Replacements in a nanobody modeled against a Roseivirga pacifica RelE/ParE family toxin

Target, a type II toxin-antitoxin system toxin: MKVIWTDKAKSHVRDIYNFYSKKVSVSLAKRISLRITQKPKILTKQPQIGQKETLLREINPELRYLVEGNYKIIYLLTNTEIVIVSVFDTRQEPNKIKNF

Starting nanobody (VHH): EVQLLESGGGLVQPGGSLRLSCAASGRTFTLLREAWFRQAPGKERELVSEIYVGLPPSYADSVKGRFTISRDNSKNTLYLQMNSLKPEDTAVYYCNAGYRYNGRTYPYWGQGTLVTVSS

The site spanned target strand residues, including T6's neighbor I4, L76, V85 and S86, the helix residue K8, and a loop containing E58 and I59. The nanobody approached mainly through CDR2, supported by CDR1, CDR3 and the framework. All structures were computed, so every binding effect is a prediction rather than a measurement. Numbering is sequential along each chain, without an antibody scheme, and residues belong to the nanobody unless labeled as target residues. Each trial modified the template, the best design up to that point.

In trial 1, T30H, L32M and R100E moved predicted binding sharply downward, leaving no reliable pose. In CDR1, T30 had rested on target L76 and T78, while L32 was peripheral. R100 in CDR3 had formed a salt bridge with target E81, which glutamate would probably repel.

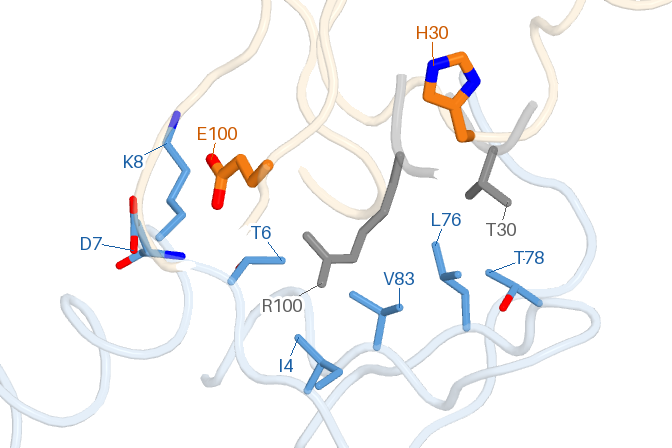
R100E and T30H laid onto the template pose near target L76, T78 and V83, with old side chains gray, new ones orange and target residues blue. These views use one predicted model apiece and draw its polar contacts as dashes; the text counts only contacts that most of the models share.

In the E50W, I51E, P57V variant of trial 2, modeled recognition was far poorer and the pose uncertain. These CDR2 replacements removed the acid that had paired with target K8 and put a charge where I51 had met the nonpolar target I59. P57 had only grazed target F100.

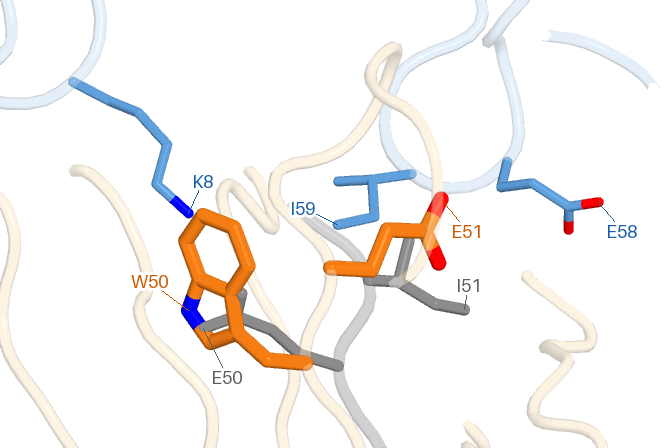
E50W and I51E near target K8, E58 and I59.

With Y52E, V53E and P57M in trial 3, predicted binding fell steeply, and no dependable complex emerged. Y52 had hydrogen-bonded to target T6 and lain against target K8. V53 had contacted target I59, L63 and V85, a hydrophobic patch likely to disfavor a carboxylate.

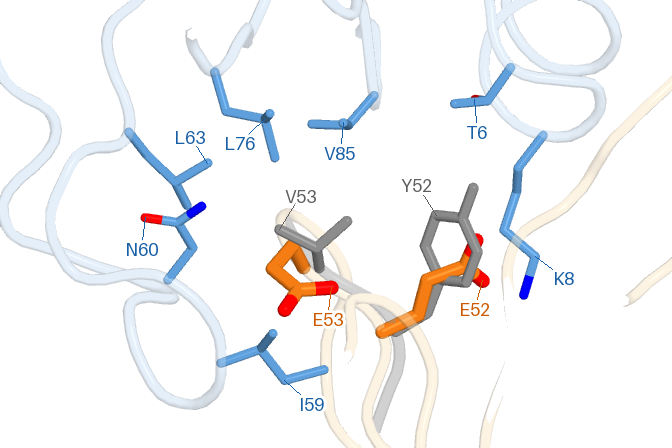
V53E and Y52E near target T6, K8, I59 and V85.

When Y52A, G54F and Y59H were introduced in trial 4, modeled binding was greatly weakened and the placement unresolved. Alanine lacked the ring and hydroxyl of Y52, and phenylalanine may have crowded the spot where the G54 backbone had bonded to target S86. Y59 had been marginal.

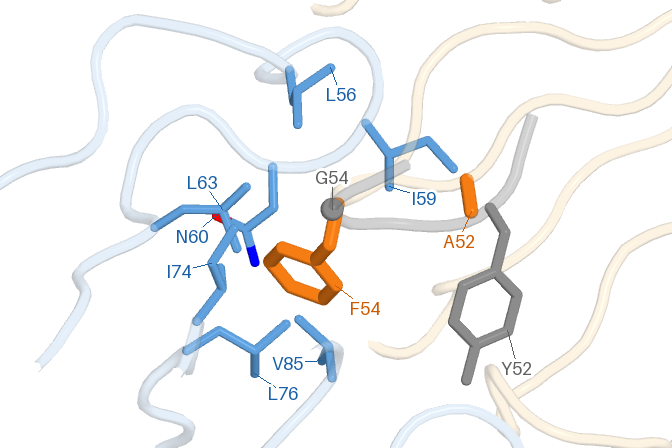
G54F and Y52A near target L63, I74 and V85.

Trial 5, the L32Y, G54V variant, was predicted to be a severely impaired binder with no settled pose. L32 had only skimmed target T6, I59 and L76. Both replacements added bulk, and a branched side chain may have fitted poorly beside target S86.

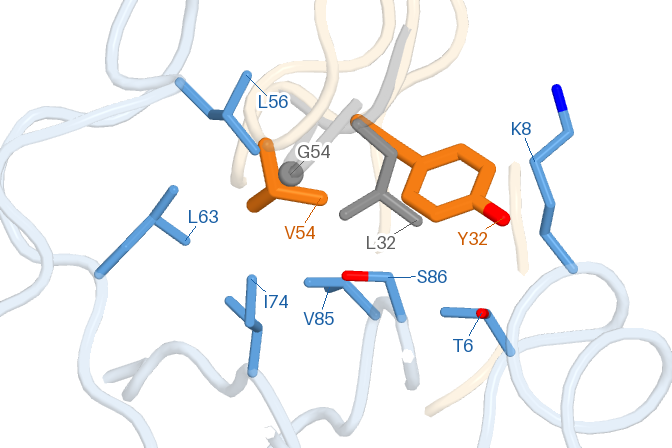
G54V and L32Y near target T6, V85 and S86.

The T30S, P56V, N102G variant of trial 6 performed far worse than the template in the model and could not be placed reliably. Serine trimmed a methyl group from T30, while valine removed the rigid CDR2 proline that had touched target L56, I97 and F100. N102 in CDR3 had no lasting contact.

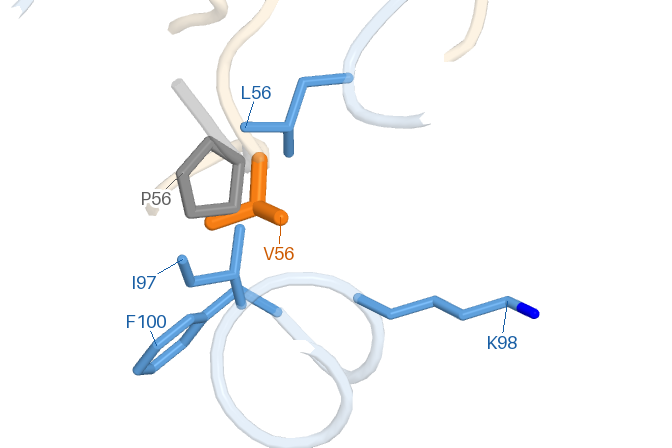
P56V near target L56, I97 and F100.

In trial 7, V53T and G98L shifted predicted binding far downward, with no trustworthy pose. G98 in CDR3 had made no persistent contact. Threonine resembles valine in shape, so the suspected cost was a hydroxyl facing the hydrophobic target I59, L63 and V85.

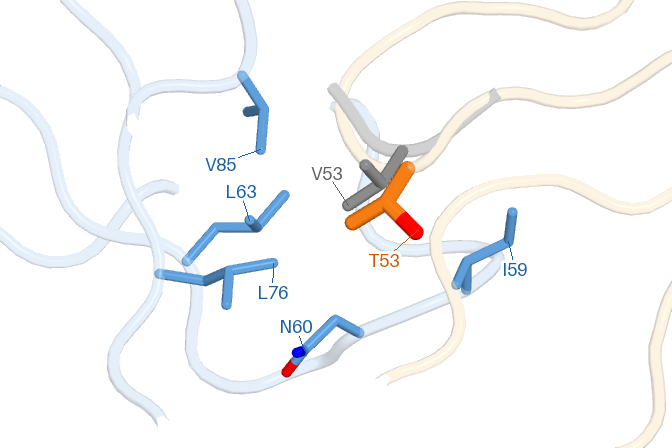
V53T near target I59, L63 and V85.

In the L31V, G54S, L55D variant of trial 8, modeled recognition was better, and all three replacements entered the template. Where L55 had leaned on target K8, H12 and S86, D55 formed a salt bridge with that lysine. S54 hydrogen-bonded to target S86, as the glycine backbone had, and Y52 gained a bond to the target V85 backbone. These polar pairings plausibly outweighed the contacts lost by V31 with target I59 and by framework R71 with target E58 and I59.

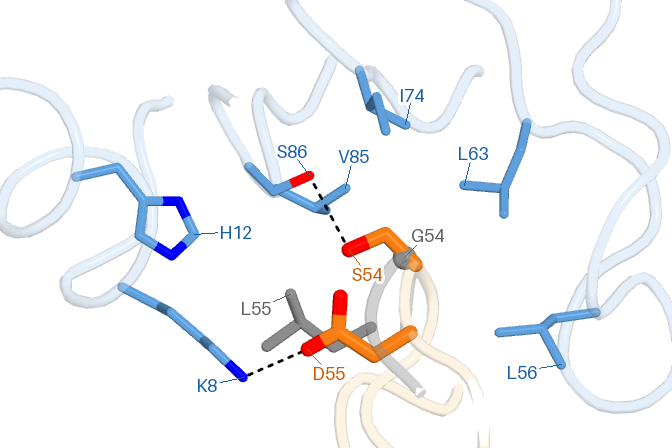
G54S and L55D near target K8, H12, V85 and S86.

With Y52V, S54W and P57V in trial 9, predicted binding dropped heavily and the pose was doubtful. Valine could not reproduce the side-chain hydrogen bonding of Y52, and tryptophan was probably too large for the position beside target S86. P57 had no stable contact.

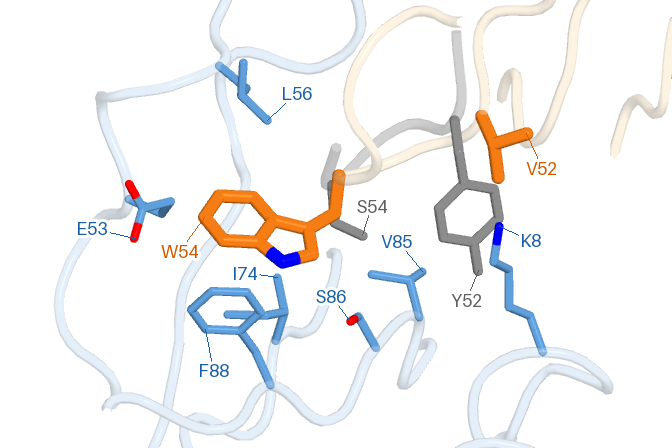
S54W and Y52V near target K8, V85 and S86.

When I51L, Y52K and P56M were introduced in trial 10, modeled binding was much weakened, without a credible pose. I51 had only brushed target I59, and P56 had rested on target L56. Lysine removed the Y52 ring and may have placed like charges together at target K8.

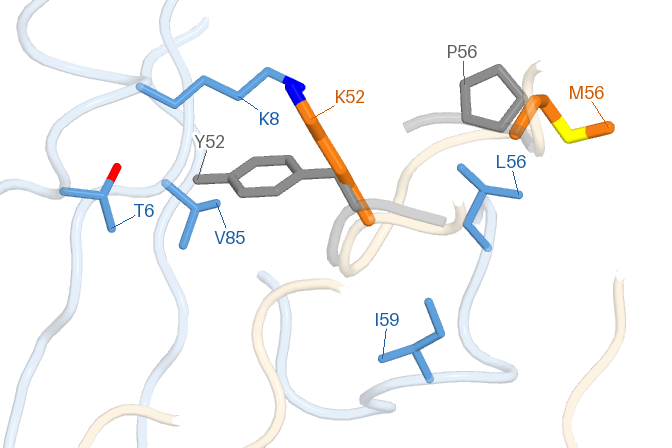
Y52K and P56M near target T6, K8, L56 and V85.

Trial 11, the V53I, S54D variant, was predicted to be a badly impaired binder of uncertain orientation. V53 had fitted against target N60 and V85, perhaps with little room for another carbon. Aspartate replaced the hydroxyl bonded to target S86 with a larger, charged group.

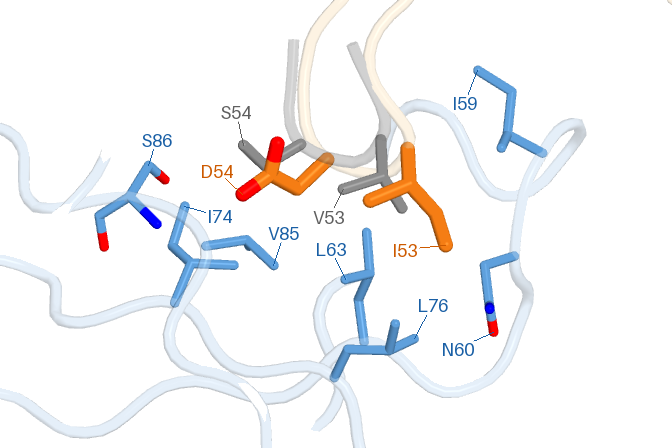
S54D and V53I near target N60, V85 and S86.

The I51L, P57A, G98L variant of trial 12 outperformed the template in the model and replaced it. L51 packed against target E58 and I59, where I51 had made only glancing contact, while A57 and L98 had no regular partners. The pose shifted: V53 reached target P61, the S54 backbone bonded to target R57, and R71 regained target I59. No single replacement could be credited, but tolerance of I51L and G98L here pointed to their companions as the liabilities in trials 7 and 10.

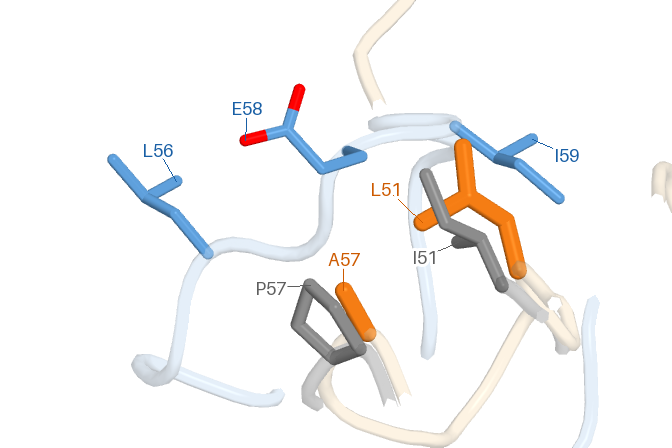
I51L and P57A near target L56, E58 and I59.

In trial 13, S54K and D55E sent predicted binding sharply downward and left the pose undetermined. S54 had sat against target I74 and bonded to target S86, a space probably too tight for lysine. Glutamate kept the charge that paired with target K8 but lengthened its reach.

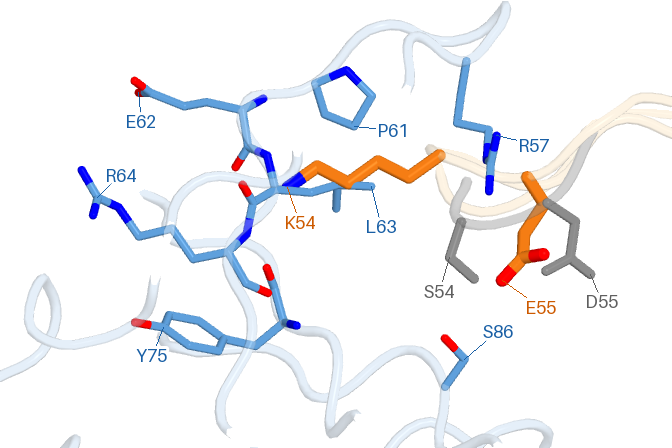
S54K and D55E near target R57, L63 and S86.

In the Y52F, V53Y, D55G variant of trial 14, modeled recognition was much poorer, with no convincing complex. The replacements removed the Y52 hydroxyl and the D55 salt bridge to target K8. They also put a large ring where valine had nestled among target I59, P61, L76 and V85.

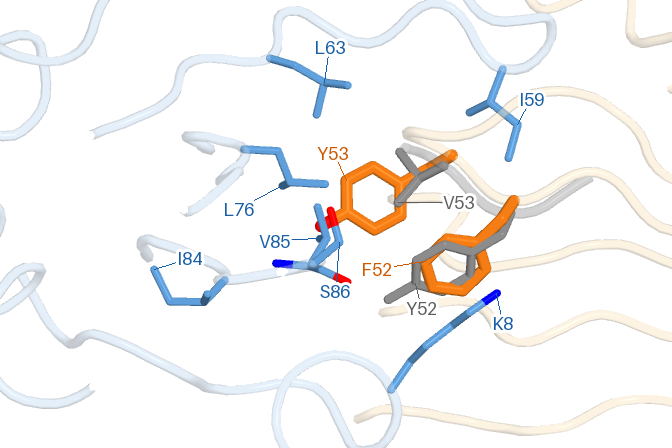
Y52F and V53Y near target K8, I59, L76 and V85.

With N102G and P107N in trial 15, predicted binding rose, and both were carried forward. Neither CDR3 position held a lasting contact before or after, although R100 gained packing against target I4. Direct contacts did not explain the result, which may have reflected altered loop flexibility.

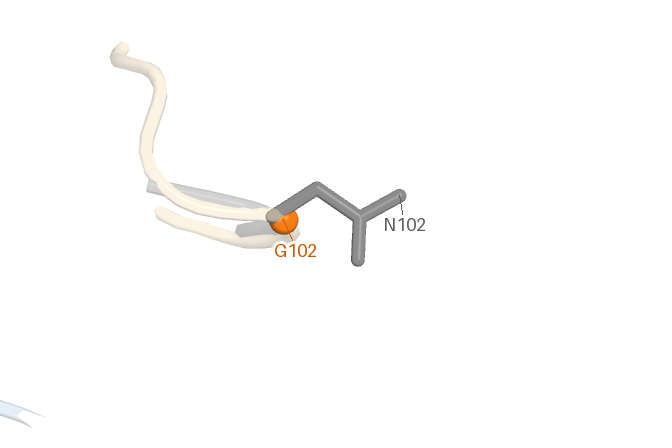
N102G, with no target residue close enough to be drawn.

When S54T, P56T and R100K were introduced in trial 16, modeled binding was greatly weakened and the pose unreliable. Threonine added a branch beside target I74 and S86, while P56 had only grazed target R57 and N99. Lysine kept the charge of R100 but may not have matched its combined packing on target I4 and V83 and salt bridge to target E81.

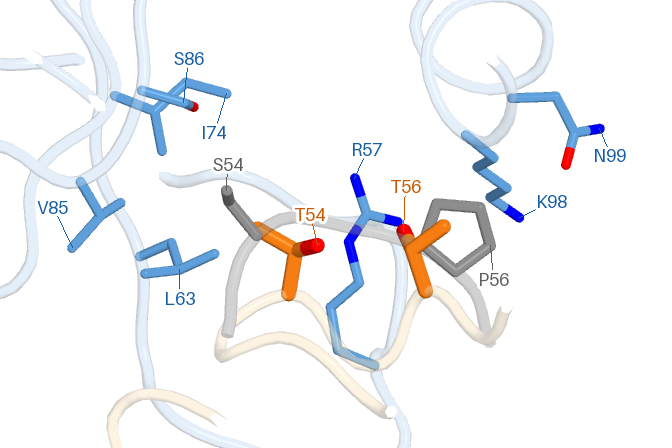
S54T and P56T near target R57, I74, S86 and N99.

Trial 17, the V31R, L32D, P56G variant, was predicted to be a strongly impaired binder lacking a defined pose. V31 had come to rest on target I59, and L32 on target T6. Charges probably suited these packing contacts poorly, and glycine may have loosened CDR2.

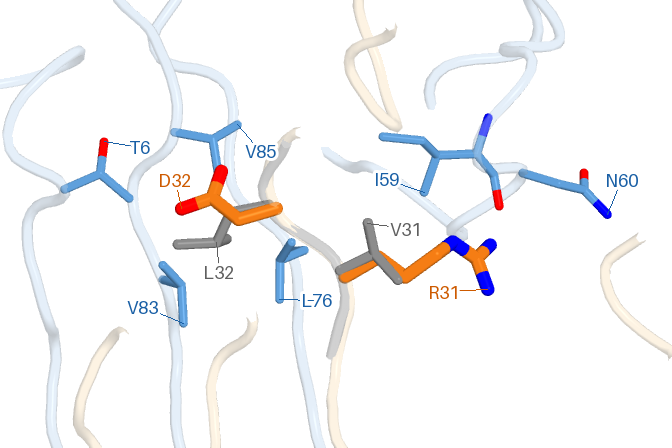
L32D and V31R near target T6, I59 and V85.

The best design came from trial 15 and carried L31V, I51L, G54S, L55D, P57A, G98L, N102G and P107N. It was predicted to bind far better than the starting nanobody, through a confidently modeled interface.

Final sequence: EVQLLESGGGLVQPGGSLRLSCAASGRTFTVLREAWFRQAPGKERELVSELYVSDPASYADSVKGRFTISRDNSKNTLYLQMNSLKPEDTAVYYCNALYRYGGRTYNYWGQGTLVTVSS

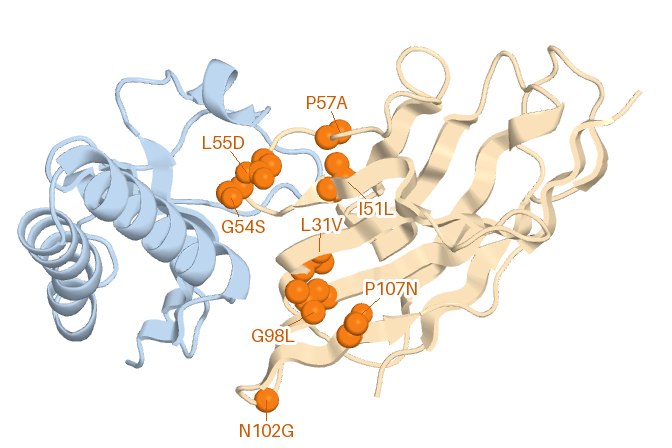
The final complex, with the target pale blue, the nanobody pale orange and side chains differing from the start as orange spheres.

Overall, the predictions favored an interface centered on CDR2: leucine at 51 against target E58 and I59, tyrosine at 52 bonding to target T6 and the V85 backbone, compact nonpolar valine at 53 in the hydrophobic patch, small serine at 54 for target S86, and aspartate at 55 for target K8. Uncharged residues at 30 to 32 supported this core, as did framework R71 and N73 along the target loop at I59, and arginine at 100 for target I4, V83 and E81. Changes to avoid were loss of Y52 or P56, a polar or larger residue at 53, anything larger than serine at 54, and added charge at nonpolar contacts. Because replacements were always tested in groups, these preferences remain inferences.